How does a small helical protein hold on to a surface that is part helix and part loop, with greasy and aromatic side chains lying among polar groups? That is the problem posed by our target, an anti-restriction nuclease. Covering its carbon is generally favorable, but any polar group buried along the way may need a new partner. All the structures and binding effects here are computed, not measured.

The target sequence is: MTTYKSSLDAPVLSRIETEQQRLNICYKIADWWDGRLLQRRIVCAANRFKLKTGGYLVIPGSRHYSKDMAEVIDQVRDKVVSDHVTGQNQGFIDQWGEYFTREEALVIATHAGQINTVRPKSGPADELFSEDLY

Our 83-residue starting minibinder is: GKLTEPEAIRRRVYLNLQQQAAIKHFNEKGKHATSPKNEKIKKEFRKALKELRAARKEFKKTGDSTEAMRLLKKLKDLVRALQ

Structure prediction before any mutation:
């Protein structure tokens, strides 16, 4: 189970405000000593929930609130502050399970060549939707 | 040879992410490394970090990453040297 720490009461500082940040978020150094630069890829949708005990729970799924995701949410509903999340709490995970907002994930998926170009973009132009991937 | 534009972009990202990681490892290892030898290493790390920041700017202007890559290796060696 993956948890993230975030403040829900303050503006979230964007990790994509500058050109350098937008490039940086598209990569990860897997092992600092090895130094190999790895390209980040979006794997699937994920919802981020605030735990009653503090911290966050990230629940991945095929799409936001898809049946597979909802079944997991049902099992932990009593442990989260709200099981209905929107906005920056409907995002995506990469191949290492790291959580990203729709805006961050769009930058990542675009750079990695994951955007389906055959059909029109779903939703706002600056936010990734799972329909943009598959 | 000279770096292509895609290679230069990846090299700039590499240097940025590696600098961030070096600072993180320096801070974590340095918490417990308080001997006089370690304090000398920390001073050298801070100096090399300032130089790396300058060398990364120079890389962006000239396309030559040689000095930035050398200084990154120096930072890694200094973190490794902390006891």
């Amino acid at each position: 189970m993956t948890t993230y720490k975030s403040s829900l009461d303050a503006p979230v500082l964007s990790r994509i405000e500058t050109e350098q940040q937008r490039l940086n978020i598209c990569y990860k150094i897997a092992d600092w000593w090895d130094g190999r630069l790895l390209q980040r890829r979006i794997v699937c949708a994920a919802n981020r929930f605030k735990l009653k005990t503090g911290g966050y729970l990230v629940i991945p799924g095929s799409r936001h609130y898809s049946k597979d995701m909802a079944e997991v949410i049902d099992q932990v509903r009593d442990k989260v502050v709200s099981d209905h999340v929107t906005g920056q709490n409907q995002g995506f995970i990469d191949q290492w399970g790291e959580y990203f907002t729709r805006e961050e994930a769009l930058v990542i998926a675009t750079h990695a060549g994951q955007i389906n170009t055959v059909r029109p973009k779903s939703g706002p132009a600056d936010e990734l939707f799972s329909e943009d991937l598959y | 040879g000279k770096l292509t534009e895609p290679e230069a972009i990846r090299r700039r990202v590499y240097l940025n992410l590696q600098q961030q990681a070096a600072i993180k490892h320096f801070n974590e290892k340095g918490k417990h490394a308080t001997s006089p030898k370690n304090e000398k290493i920390k001073k050298e790390f801070r100096k090399a970090l300032k130089e790396l920041r300058a060398a990364r700017k120079e890389f962006k202007k000239t396309g030559d990453s040689t000095e930035a890559m050398r200084l990154l290796k120096k930072l890694k060696d200094l973190v490794r040297a902390l006891q």

Binder helix 1 runs from the target's helical L23 and N24 across its loop residues Y27, L37, I29 and W32, while helix 3 meets target W32 and W33. Mutations are always in the binder, and each variant is built on the baseline, the best design so far.

We begin with L17F+K76M, and binding is predicted to be reduced. In helix 1, F17 keeps leucine's contacts with target N24, Y27 and I29 and adds L37. In helix 3, M76 cannot make lysine's hydrogen bond to the target's W32 backbone and moves to W33. Binder Q18 also loses a hydrogen bond to W32, so lost polar contacts may outweigh the added packing.

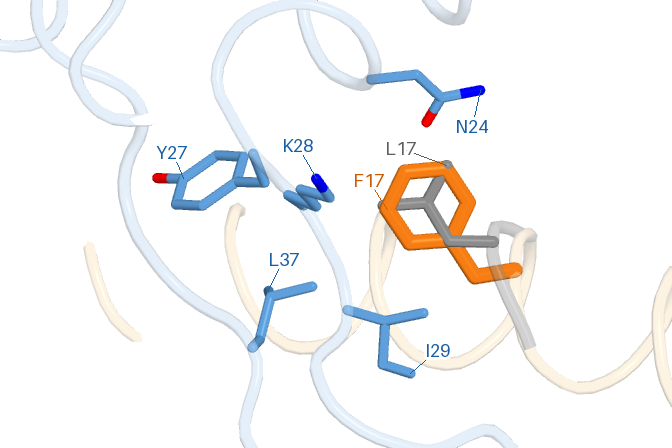
L17F is shown with target N24, Y27, I29 and L37, with the old side chain gray, the new one orange and target residues blue. The close-ups each come from a single predicted structure, whose polar contacts are dashed; some don't hold up in repeat predictions, and the text doesn't count them.

Relative to the baseline, I9E+H25L+R80E seems to disfavor complex formation. E9 and E80 add hydrogen bonds to target Y27 and W33, respectively, and L25 still rests on W32. But binder L17 leaves Y27, and Q18 loses a bond to W32. Carboxylates are costly to strip of water, which the new bonds may not repay.

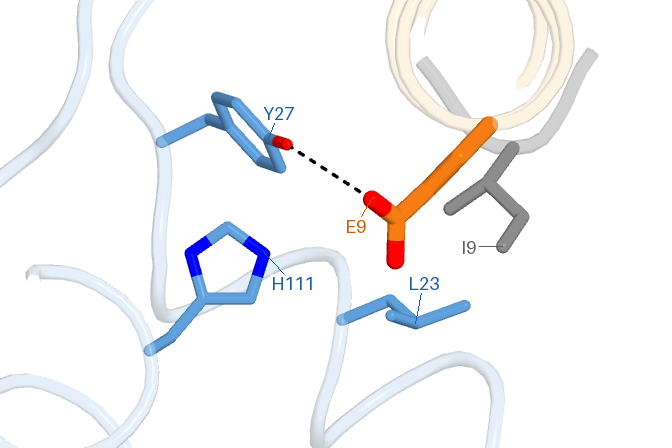
I9E is shown with target L23 and Y27.

The model says Q18M+K31A+K43A leaves the interface about as strong. Methionine gives up glutamine's hydrogen bonds to target W32 but lies against I29, W32 and G35, plausibly an even trade. Binder K76 also loses its bond to the W32 backbone. Positions 31 and 43 have no lasting target contact either way.

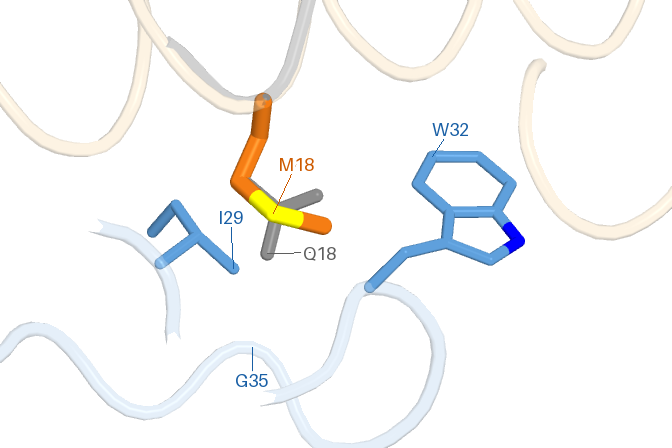
Q18M is shown with target I29, W32 and G35.

For L17W+V79A, the predicted call is far worse. The bulky indole trades target Y27 for W32, while A79 no longer reaches W32. Binder Y14 comes off I29 and A22 off W32, which suggests disturbed packing that a new salt bridge, binder K60 to target E19, cannot offset.

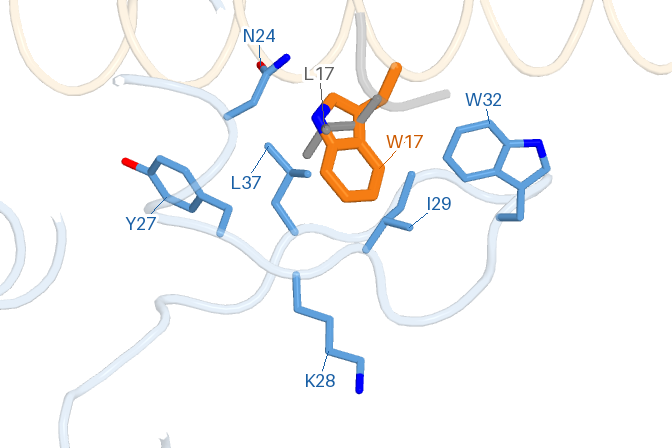
L17W is shown with target N24, Y27, I29 and W32.

With I9P+A54K, expected binding decreases. Proline loses isoleucine's contact with target L23, and binder N16, L17 and Q18 each lose a contact too. Position 54, in helix 2, stays off the target. Since proline lacks a backbone NH, it may unsettle helix 1.

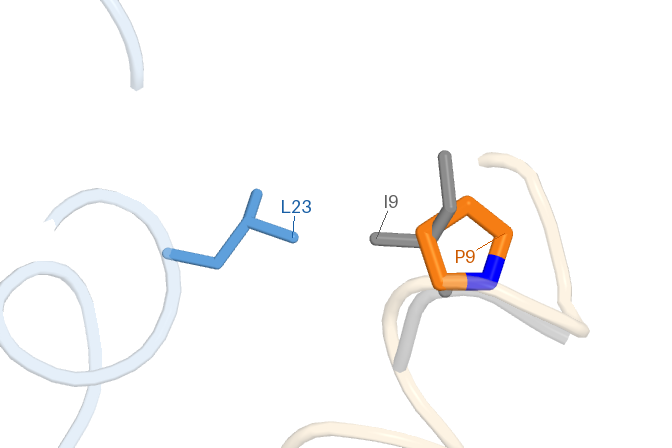
I9P is shown with target L23.

The calculation for I9V+R12K suggests essentially unchanged binding. Valine still covers target L23, and K12, like the arginine, only grazes Q20. These conservative swaps appear tolerated, even though binder L17 slips off Y27.

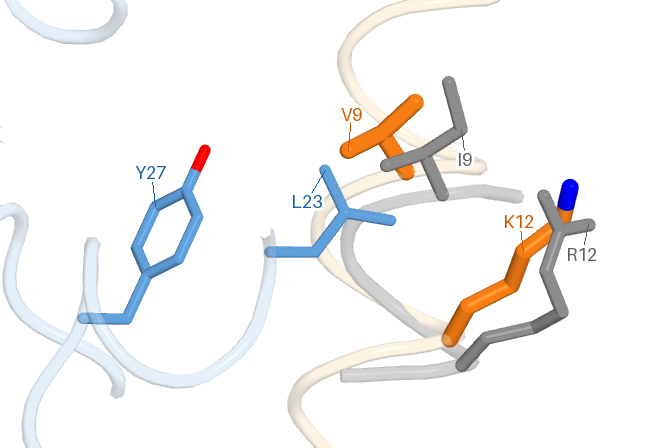
I9V+R12K is shown with target L23 and Y27.

With A22P+H25F applied, binding is predicted to fall sharply. Both original residues lie against target W32, and the variant has no reliable bound arrangement to inspect. A proline within helix 1 could distort it, though the phenylalanine may contribute.

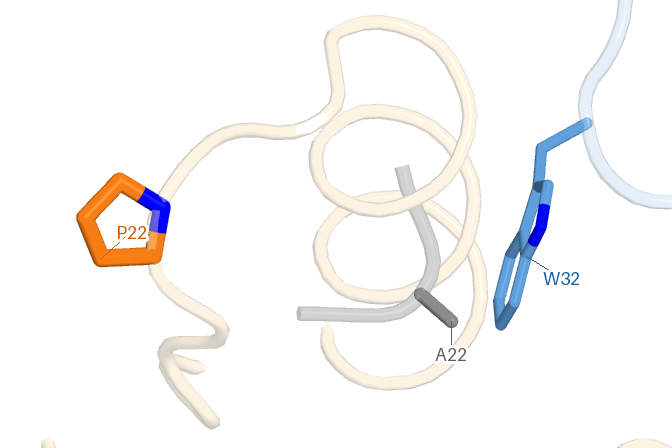
A22P is shown near target W32, with the variant overlaid on the earlier pose.

Compared with the baseline, N16D+A21E seems to favor complex formation. D16 keeps the hydrogen bond to target N24 and shifts its packing to Q20. E21 offers W32 a longer side chain than alanine. Binder H25 gains a hydrogen bond to that tryptophan, while Q18 swaps one for packing. We cannot divide the credit, and both mutations enter the baseline.

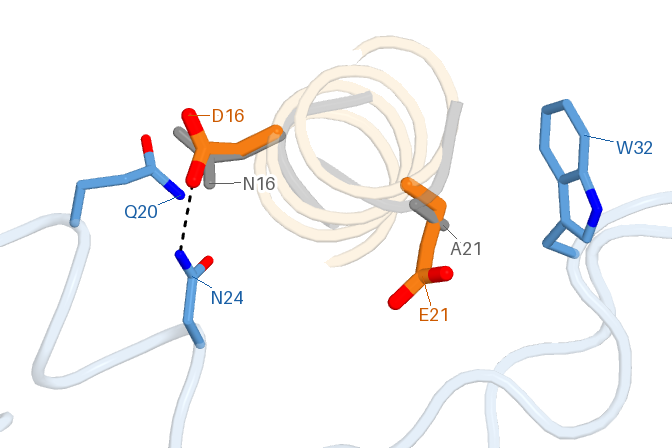
N16D+A21E is shown with target Q20, N24 and W32.

According to the model, V13K+D16E+L17F greatly weakens the interface, and no dependable pose emerges. Valine had nestled among target L23, Y27 and L37, likely a poor home for a charged lysine. The larger residues at 16 and 17 could add crowding near N24.

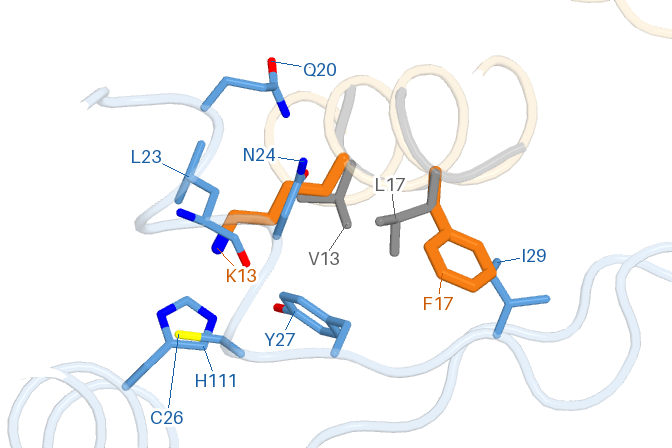
V13K+L17F is shown near target L23, N24, Y27 and I29, with the variant overlaid on the earlier pose.

For I9R+Q18H, the computed verdict is no real difference. R9 still leans on target L23, presumably through its carbon stem. H18 keeps glutamine's contacts and adds packing and a backbone hydrogen bond at target G35, but binder R10 loses its bond to the L37 backbone. We keep the baseline.

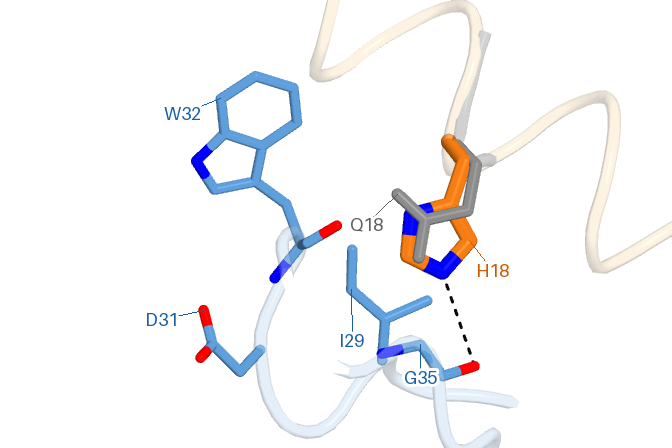
Q18H is shown with target I29, W32 and G35.

R53K+K76F brings no appreciable change in predicted binding. F76 still packs against target W32 and W33 but forfeits lysine's hydrogen bonds to their backbones, so ring contact may compensate. Position 53, in helix 2, remains off the interface.

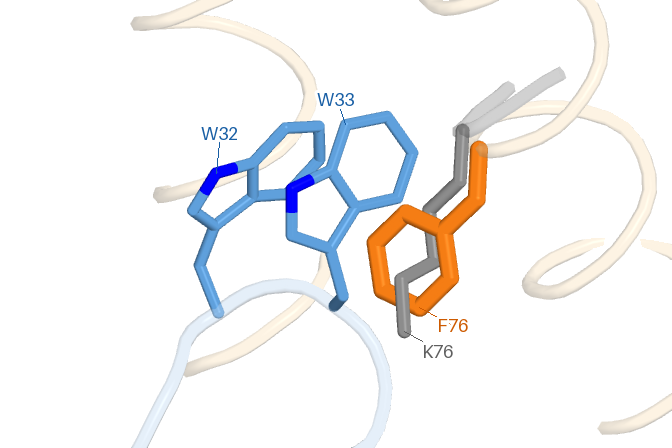
K76F is shown with target W32 and W33.

Evaluating R10Y+D16Y suggests much poorer binding. Y10 preserves arginine's contacts with target L37 but loses Y27. Y16 touches N24 without aspartate's hydrogen bond and leaves Q20, and binder L17 also comes off N24. Rigid rings may fit these positions badly.

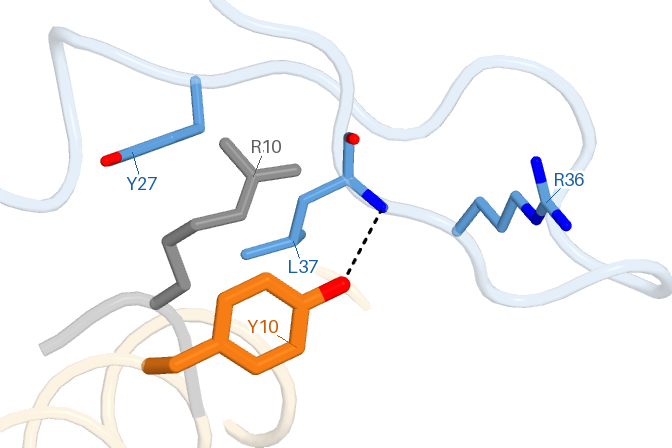
R10Y is shown with target Y27 and L37.

Under R10Q+R12F+A22E, binding is expected to drop steeply. The mutations shorten the side chain over target Y27 and L37, put a ring near Q20 and place a charge beside W32. With no trustworthy pose, contacts cannot tell us which matters.

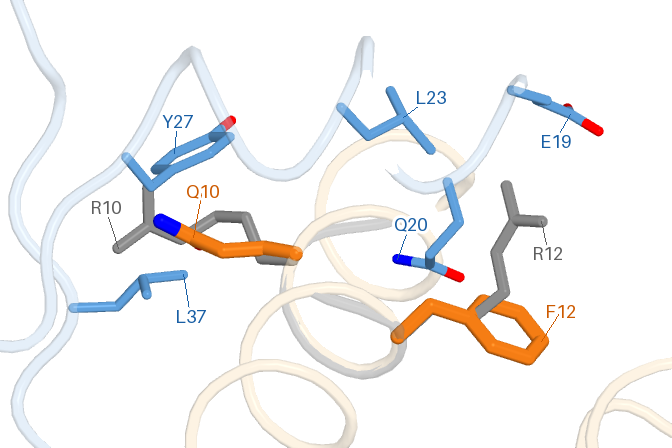
R10Q+R12F is shown near target Q20, Y27 and L37, with the variant overlaid on the earlier pose.

Against the baseline, Q18M+R53K+L72I appears to promote complex formation, and all three are carried forward. Flexible, nonpolar M18 trades a bond to the target's W32 backbone for contact with G35, retaining I29 and W32. Binder L17 regains Y27. Yet Q18M and R53K each appeared in a neutral variant, and neither 53 nor 72 holds a target contact, so the contacts do not fully explain this.

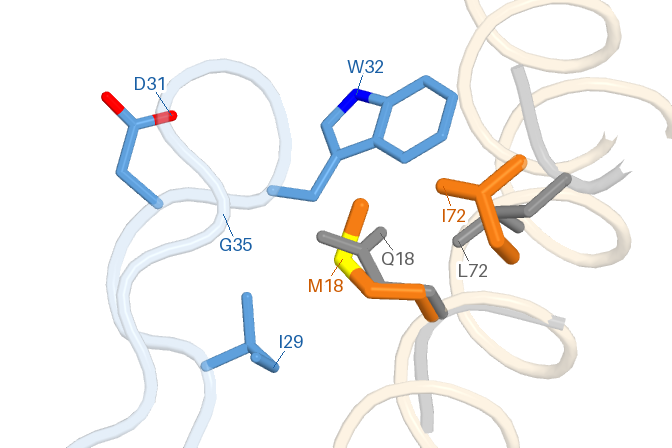
Q18M+L72I is shown with target I29, W32 and G35.

In the model, R12F+L17Y weakens the interface severely. The binder shifts, with F12 now against the target's I16, E17 and Q20. Y17 hydrogen-bonds to the target's N24 backbone but loses leucine's contact with Y27, and binder V13 leaves L23. The new contacts seem to come at the expense of the original fit.

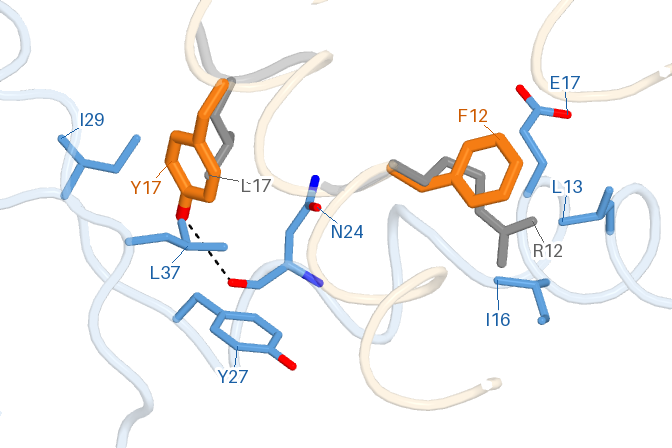
L17Y+R12F is shown with target I16, E17, N24, Y27 and I29, with the old binder overlaid on the new pose.

For R10L+D16I, the predicted call is better, giving a new baseline. L10 covers target Y27 and L37, and binder I16 lies against Q20 and N24. Binder L17 moves from N24 to K28, and E21 reaches I29. The hydrogen bonds to N24 and the L37 backbone disappear, but these aliphatic side chains may cover the same surface without the cost of burying charge.

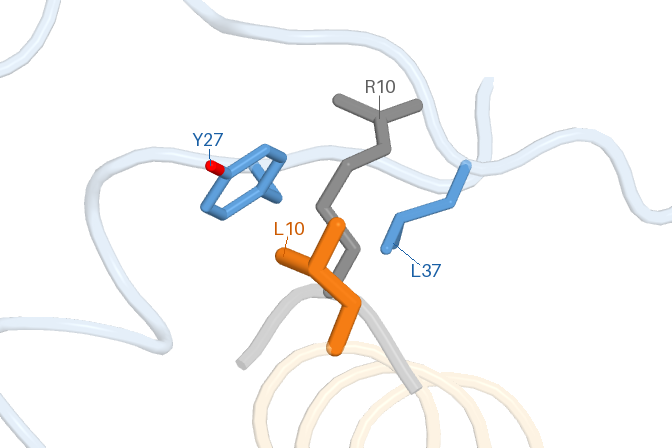
R10L is shown with target Y27 and L37.

With R12L+M18Q+H25Q, expected binding decreases greatly, and no credible pose is found. The mutations replace methionine over target I29, W32 and G35, remove histidine's ring from W32, and alter a marginal contact with Q20. Glutamine at 18 served in earlier baselines, so the cause may lie in the combination or the other two changes.

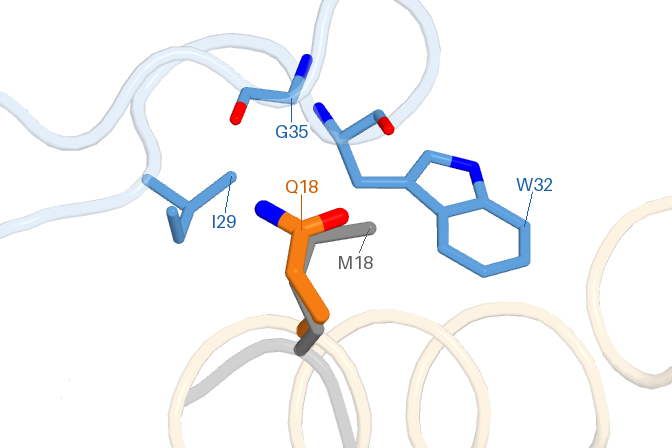
M18Q is shown near target I29, W32 and G35, with the variant overlaid on the earlier pose.

The best design overall therefore carries R10L+N16I+Q18M+A21E+R53K+L72I. It is predicted to bind far better than the start, with a confidently modelled interface.

Its sequence is: GKLTEPEAILRRVYLILMQQEAIKHFNEKGKHATSPKNEKIKKEFRKALKELKAARKEFKKTGDSTEAMRLIKKLKDLVRALQ

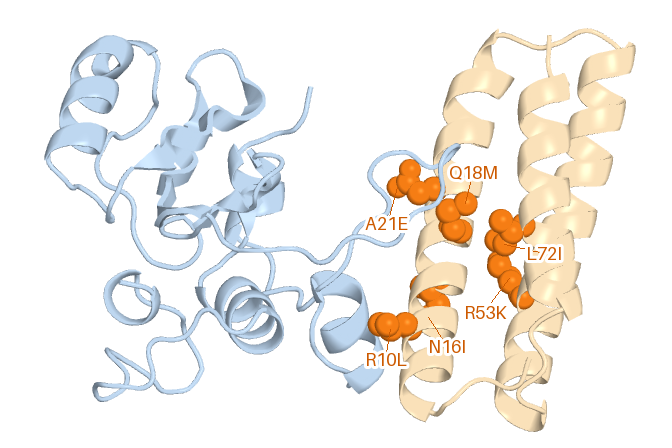
The final complex is shown with the target pale blue, the binder pale orange and side chains that differ from the start as orange spheres.

So what does this target want? Every variant combined mutations, so preferences at single positions are inferences. The predictions favor a largely aliphatic face on helix 1: L10 and V13 over target Y27 and L37, I16 against Q20 and N24, L17 against Y27, K28 and I29, and Y14 and M18 around I29. Position 9 accepts isoleucine, valine or arginine against target L23, and 18 also accommodates glutamine or histidine.

They also favor surrounding target W32 with binder M18, E21, a small A22, H25 and V79, while R80 covers W33 and lysine or phenylalanine at 76 spans both tryptophans. They disfavor variants with proline in helix 1, lysine at 13, aromatic rings at 10, 12, 16 or 17, or a replacement for H25. Throughout, well-fitting packing seems to count for more than extra hydrogen bonds.